# Designing a minibinder against a bacterial nucleotide hydrolase

## The target and its site

The target was a bacterial protein annotated as a putative 2'-deoxynucleoside 5'-phosphate N-hydrolase 1. Its binding site was largely helical, and the binder was a 64-residue protein with three helices.

Target sequence: MQMYFAASIAGGRNFLPTYQRMADHIKELGHAVLTEHIVAPDVWHQESGLTPEQIYQRDVIWLQQADGVIAEVSNPSLGVGYEICYALFLAKPVLCLYHESVLLSRMILGNHRPGLRLCAYQQAEEWQKAIELFLQDCTQSPGSEPSTTVRPARV

Starting binder: GRRELSDVEREFVEFMAEFMGMDEEQAVEMFFNMLDNAEKNGYSPEEIDDMLEMMIEFMAEFSN

At the outset, binder helix 1 lay against target Tyr56, Leu78 and Tyr82. Helix 2 reached target Tyr86, Phe89 and Leu90, while helix 3 stretched from target Pro76 past Gly81 and Cys85 to Met107 and Arg113.

All structures and binding effects described here were computed, and only experiments could confirm them. Each variant was made from the current lead, the best design up to that point, and compared with it.

## The face around target Tyr56 and Tyr82

The M20F+M30E variant was predicted to perform far better than the starting design. Binder Phe20 lay against target Tyr56 and Tyr82, as the methionine had, plausibly offering those rings a broader, more rigid partner. Binder Glu30 kept the contact with target Tyr56 and added a hydrogen bond to target Gln57. Elsewhere, binder Glu47 formed a salt bridge with target Arg113. The credit could not be divided, and both mutations were carried forward.

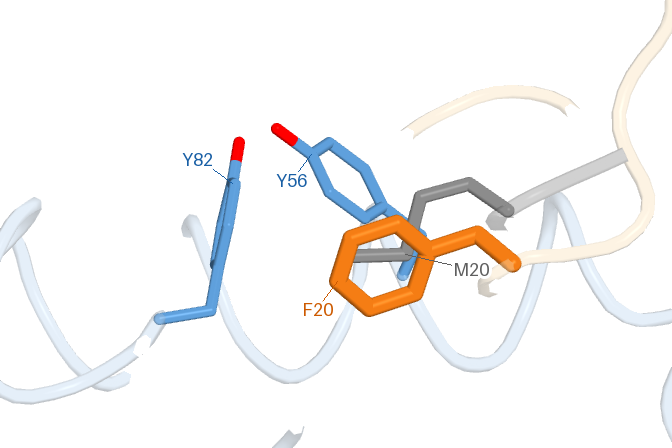
M20F is shown beside target Tyr56 and Tyr82, with the old side chain gray, the new one orange and target residues blue. These views use one predicted model apiece and draw its polar contacts as dashes; the discussion ignores those that don't recur across predictions.

The M16L+M59L mutations severely compromised predicted affinity. Binder Leu16 still touched target Tyr82, and Leu59 still touched target Leu78. Branched leucine may have fitted less well than flexible methionine at one or both positions, but the contacts did little to explain so large a loss.

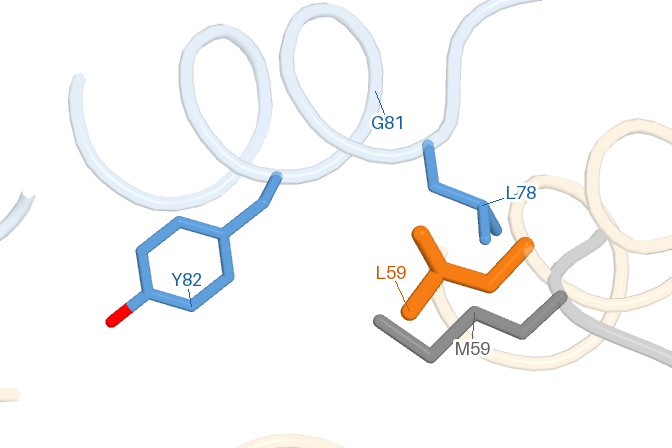
M59L is shown with target Leu78, Gly81 and Tyr82.

Where F20H was made, computed affinity slipped. Binder His20 reached the same target tyrosines, but the hydrogen bond from binder Glu30 to target Gln57 disappeared. A smaller, more polar ring probably suited this patch less well than phenylalanine.

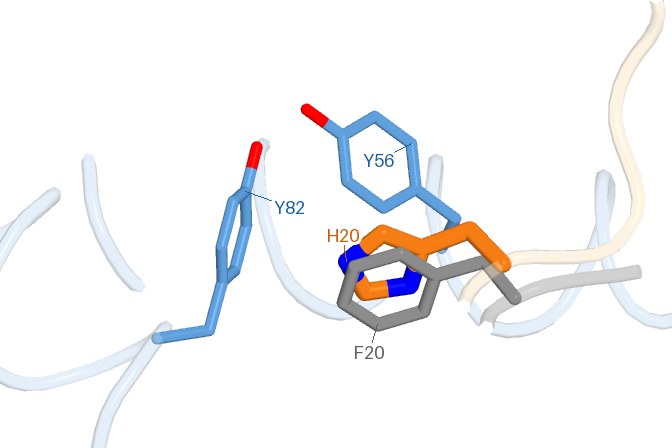
F20H is shown with target Tyr56 and Tyr82.

F20M+E47Q left predicted affinity greatly diminished. Binder Met20 retained the tyrosine contacts without an aromatic ring, while neutral Gln47 lost the salt bridge to target Arg113 and only grazed target Pro114. Binder Glu30 again lost its hydrogen bond. Either mutation could have been responsible.

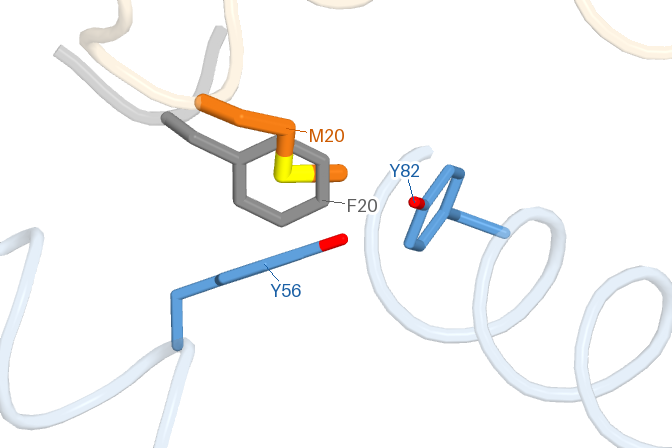
F20M is shown with target Tyr56 and Tyr82.

## The rim, from target Phe89 to Pro76

Judged against the current lead, the modelled hold of Y43A+F58L was neither firmer nor looser. Binder Tyr43 had hydrogen-bonded to the backbone of target Leu88 and rested against target Leu88, Phe89 and Arg113; alanine made no lasting contact. Binder Leu58 kept target Gly81 and Met107 as neighbours, trading target Ser77 and Ser105 for Leu78 and Tyr82. Binder Asn37 also gained hydrogen bonds to target Gln64 and Tyr86, so gains may have offset losses. Neither mutation was kept.

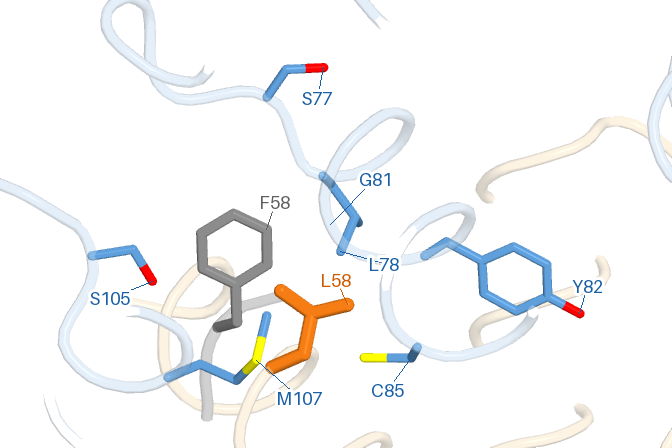
F58L is shown among target Ser77, Leu78, Gly81, Tyr82, Cys85, Ser105 and Met107.

The G21A+E61R variant performed worse than the current lead in the predictions. Binder Ala21 settled against target Pro52, and Arg61 hydrogen-bonded to the backbone of target Ser74. However, the binder shifted, separating its Glu30 from target Gln57 and its Tyr43 from target Arg113. The new contacts apparently did not repay that rearrangement.

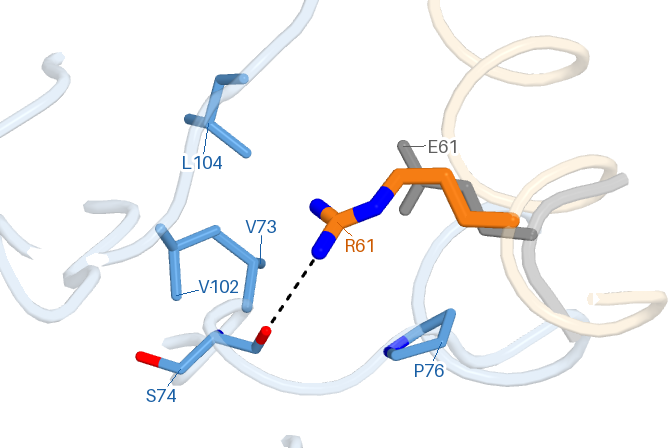
E61R is shown near target Val73, Ser74, Pro76, Val102 and Leu104, with the old binder laid onto the new pose.

The N37H+F62Y mutations boosted predicted affinity. Binder Asn37 had touched target Leu90; histidine kept that contact, added target Tyr86 and hydrogen-bonded to target Gln64. A polar ring seemed well suited to this mixed surface. Binder Tyr62 covered target Pro76 and Leu78, as phenylalanine had. The contacts pointed toward His37, although neither mutation was tested alone, and both entered the current lead.

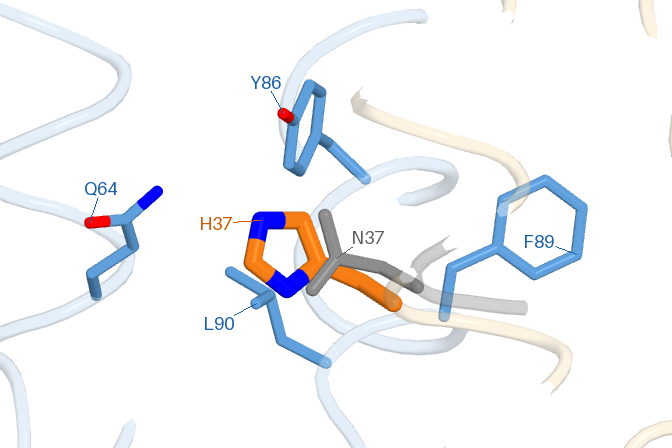
N37H is shown with target Gln64, Tyr86, Phe89 and Leu90.

With Y43A+I56V, computed affinity fell steeply. Binder position 56 had no stable target contact before or after, whereas Ala43 again gave up the tyrosine's packing and its hydrogen bond to the backbone of target Leu88. Binder His37 also lost target Tyr86. Y43A had been tolerated alongside F58L in the earlier lead, so its cost may have depended on the surrounding residues.

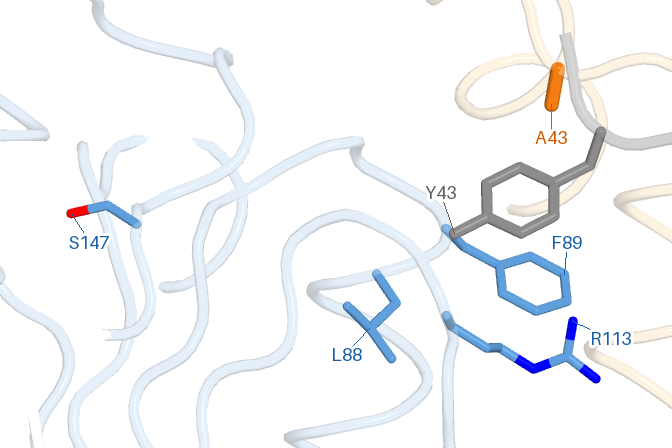
Y43A is shown with target Leu88, Phe89, Arg113 and Ser147.

Y43V alone left predicted affinity far below that of the current lead. Binder Val43 still touched target Phe89 and Arg113, but lost both the packing and the hydrogen bond at target Leu88. In this lead, a short hydrophobic side chain apparently could not replace the reach and hydroxyl group of tyrosine.

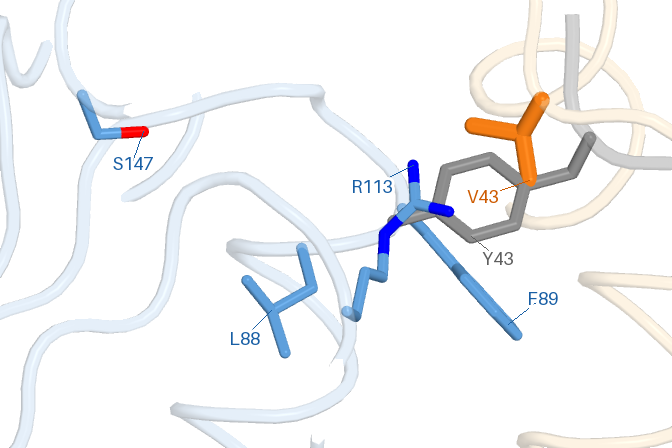
Y43V is shown with target Leu88, Phe89, Arg113 and Ser147.

With E61R on its own, the modelled hold on the target was looser. Like the glutamate, binder Arg61 only brushed target Ser105. The binder moved again, and its Tyr43, Met55 and Phe58 lost target Arg113, Met107 and Leu78, respectively. Reversing the charge near target Arg106 may have been unfavorable, although no direct repulsion was seen.

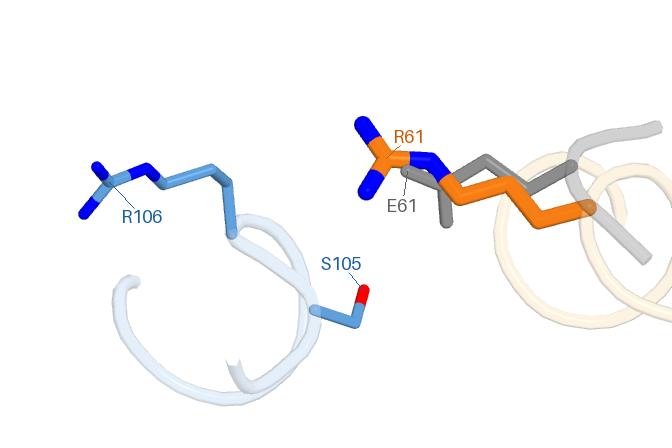
E61R is shown near target Ser105 and Arg106.

## Binder helices 1 and 3 along the central surface

The M16F variant was predicted to perform far worse than the current lead. Binder Phe16 kept the methionine's contact with target Tyr82 and also reached target Tyr56, while binder Met55 lost target Met107. Another ring may have crowded the tyrosines already covered by binder Phe20. Touching more of the target did not guarantee a better design.

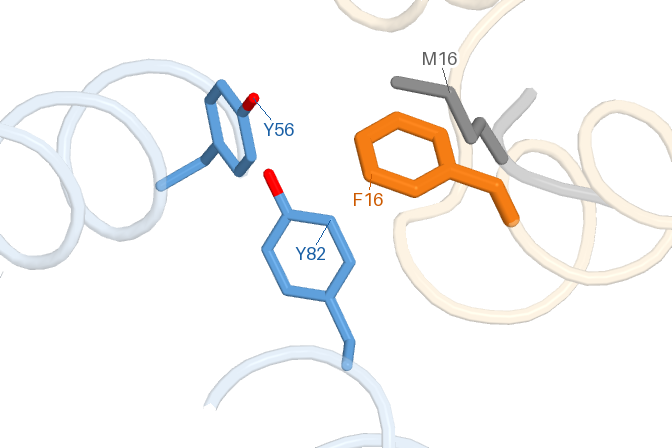
M16F is shown with target Tyr56 and Tyr82.

The Y62W mutation spared predicted affinity. Binder Trp62 lay on target Pro76 and Leu78, just as tyrosine had. This edge seemed to accept a larger ring without rewarding it, and Tyr62 stayed.

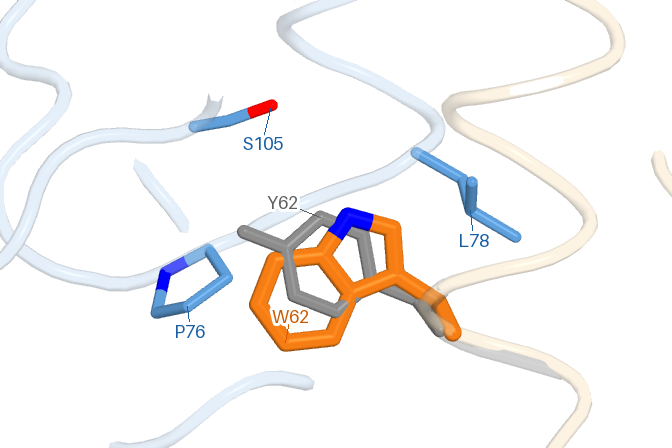
Y62W is shown with target Pro76, Leu78 and Ser105.

Where M16L+M51N was introduced, computed affinity declined. Binder Leu16 remained on target Tyr82. Binder Asn51 kept the methionine's contacts with target Cys85, Leu88, Phe89 and Arg113, and added a hydrogen bond to the Cys85 backbone. Yet the binder shifted, and its Phe58 left target Ser77 and Leu78. An amide may have been a poor match for this largely nonpolar pocket, though Leu16 could also have contributed.

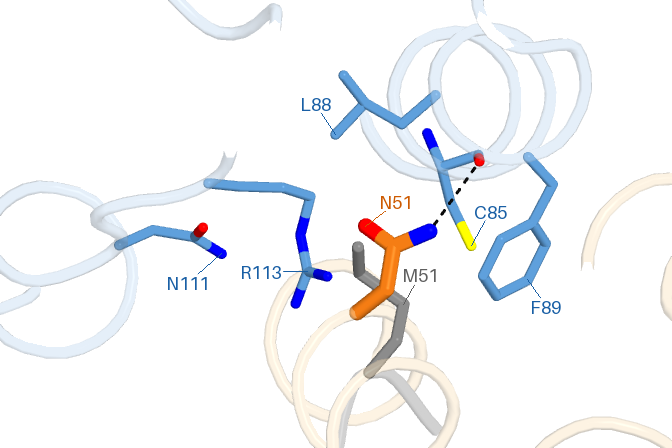
M51N is shown with target Cys85, Leu88, Phe89, Asn111 and Arg113.

E47Q+M51N sharply diminished predicted affinity. In this lead, binder Glu47 made a backbone hydrogen bond with target Arg113, whereas Gln47 had no persistent contact. Binder Asn51 again bonded to the backbone of target Cys85, but lost target Leu88 and Arg113. As the binder shifted, its Tyr43 also left that arginine, suggesting that this whole corner had loosened.

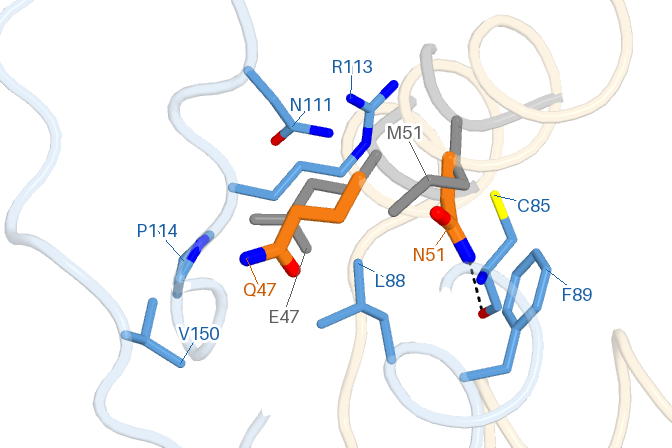
M51N and E47Q are shown with target Cys85, Leu88, Phe89, Asn111, Arg113, Pro114 and Val150.

Compared with the current lead, M16L+M54E had a much looser modelled hold. Binder Leu16 again stayed on target Tyr82. Binder Met54 had only skimmed the target, while Glu54 lay against target Met107 and formed a salt bridge with target Arg113. Meanwhile, binder Tyr43 lost that arginine, and binder Met55 and Phe58 lost target Met107. The glutamate may have displaced useful packing, but M16L had accompanied a predicted loss every time and was also suspect.

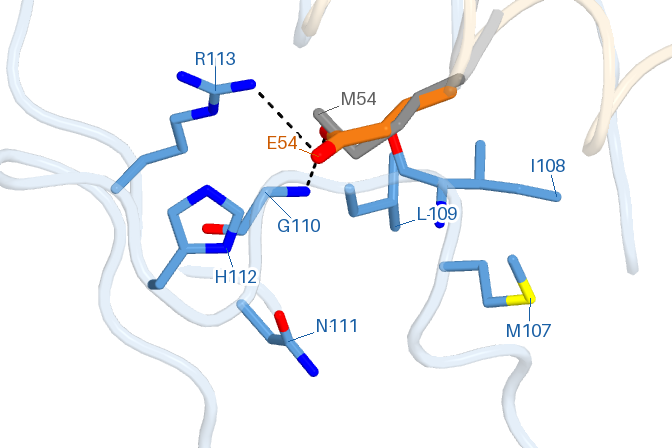
M54E is shown beside the target stretch from Met107 to Arg113.

The F20Y+M51N variant performed worse than the current lead in the calculations. Binder Tyr20 kept target Tyr56 and Tyr82, with no new hydrogen bond from its hydroxyl. Binder Asn51 lost target Cys85, the pose changed, and binder Met55 left target Tyr82 and Met107. Every variant containing M51N had shifted and fared worse, which implicated that mutation without isolating it.

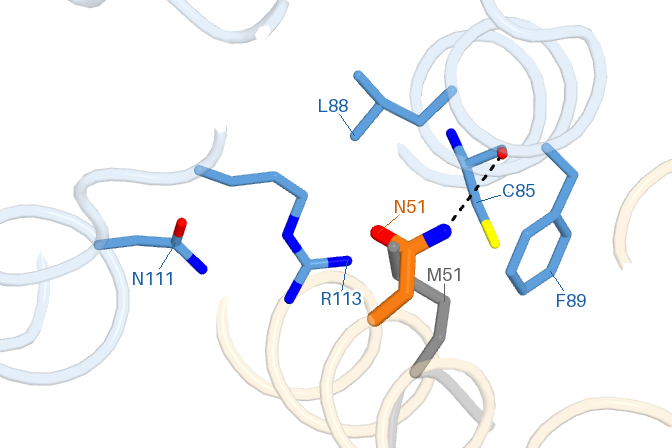
M51N is shown with target Cys85, Leu88, Phe89, Asn111 and Arg113.

The D7E+M55V mutations left predicted affinity about the same. Binder position 7 had no regular target contact in either form. The shorter binder Val55 stayed over target Gly81 and Cys85 but no longer reached target Tyr82 or Met107. The binder shifted, and new contacts from its Phe15 to target Leu78 and its Phe58 to target Ile108 may have compensated. Neither mutation was carried forward.

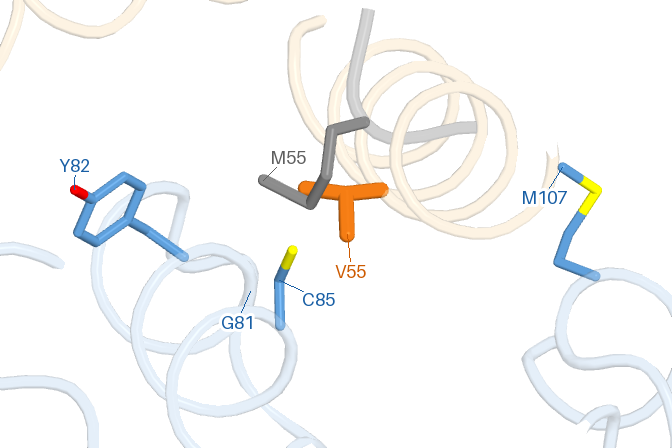
M55V is shown with target Gly81, Tyr82, Cys85 and Met107.

## Binder helix 2 and the preceding loop

Where L35K was made, predicted affinity climbed. Neither leucine nor lysine at binder position 35 made a steady contact with the target, and the only gain was between binder Phe15 and target Leu78. Lysine may have suited a solvent-facing position better, but the contacts did not establish a cause. This variant became the current lead.

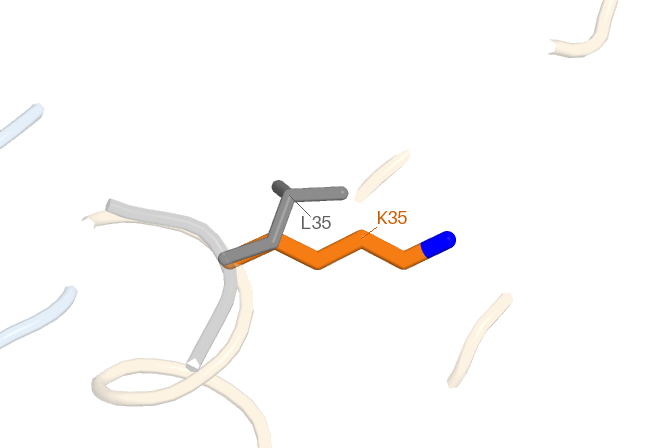
L35K is shown with no target residue close enough to be drawn.

M22L retained the predicted affinity of the current lead. Binder Leu22 kept the methionine's contact with target Tyr56 and also touched target Glu53. The loop seemed to accept either hydrophobic side chain, and Met22 was kept.

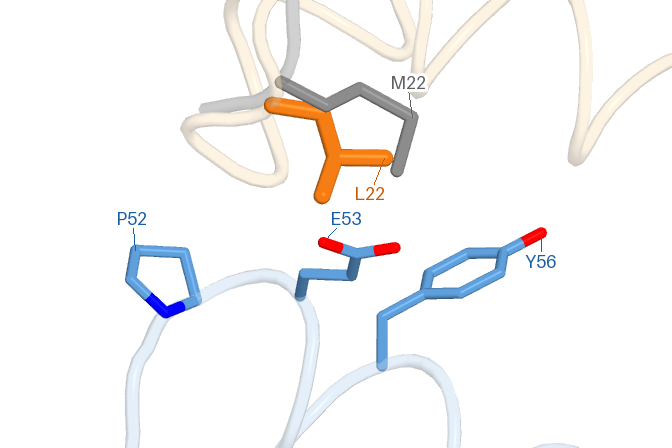
M22L is shown with target Pro52, Glu53 and Tyr56.

## The whole interface

The best design carried M20F+M30E+L35K+N37H+F62Y. It was predicted to bind far better than the starting design, and its interface was modelled with confidence.

Final binder: GRRELSDVEREFVEFMAEFFGMDEEQAVEEFFNMKDHAEKNGYSPEEIDDMLEMMIEFMAEYSN

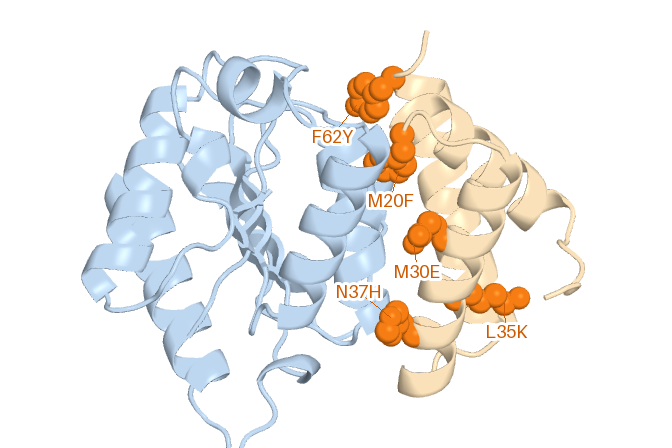
The final complex is shown with the target pale blue, the binder pale orange and the side chains that differ from the start as orange spheres.

The predictions favored a hydrophobic centre with well-placed polar groups at its rim. Target Tyr56 and Tyr82 were best served by phenylalanine at binder position 20 and methionine at 16. Binder Met51, Met55, Phe58 and Met59 covered the surface from target Leu78 to Phe89, with an aromatic ring at binder position 62 over target Pro76. Smaller hydrophobic residues at binder positions 55 and 58 were tolerated in the combinations tried, as was leucine at 22.

At the rim, the favored design paired binder Glu30 with target Gln57, binder His37 with target Gln64, binder Tyr43 with the backbone of target Leu88, and binder Glu47 with target Arg113. Away from the target, binder position 35 did better with lysine than leucine.

Single mutations argued against binder Phe16, His20, Val43 and Arg61. Binder Leu16, Gln47 and Asn51 were repeatedly disfavored, though only in combinations. Overall, the predictions favored preserving the established packing, since a new hydrogen bond or salt bridge often failed to make up for disturbing it.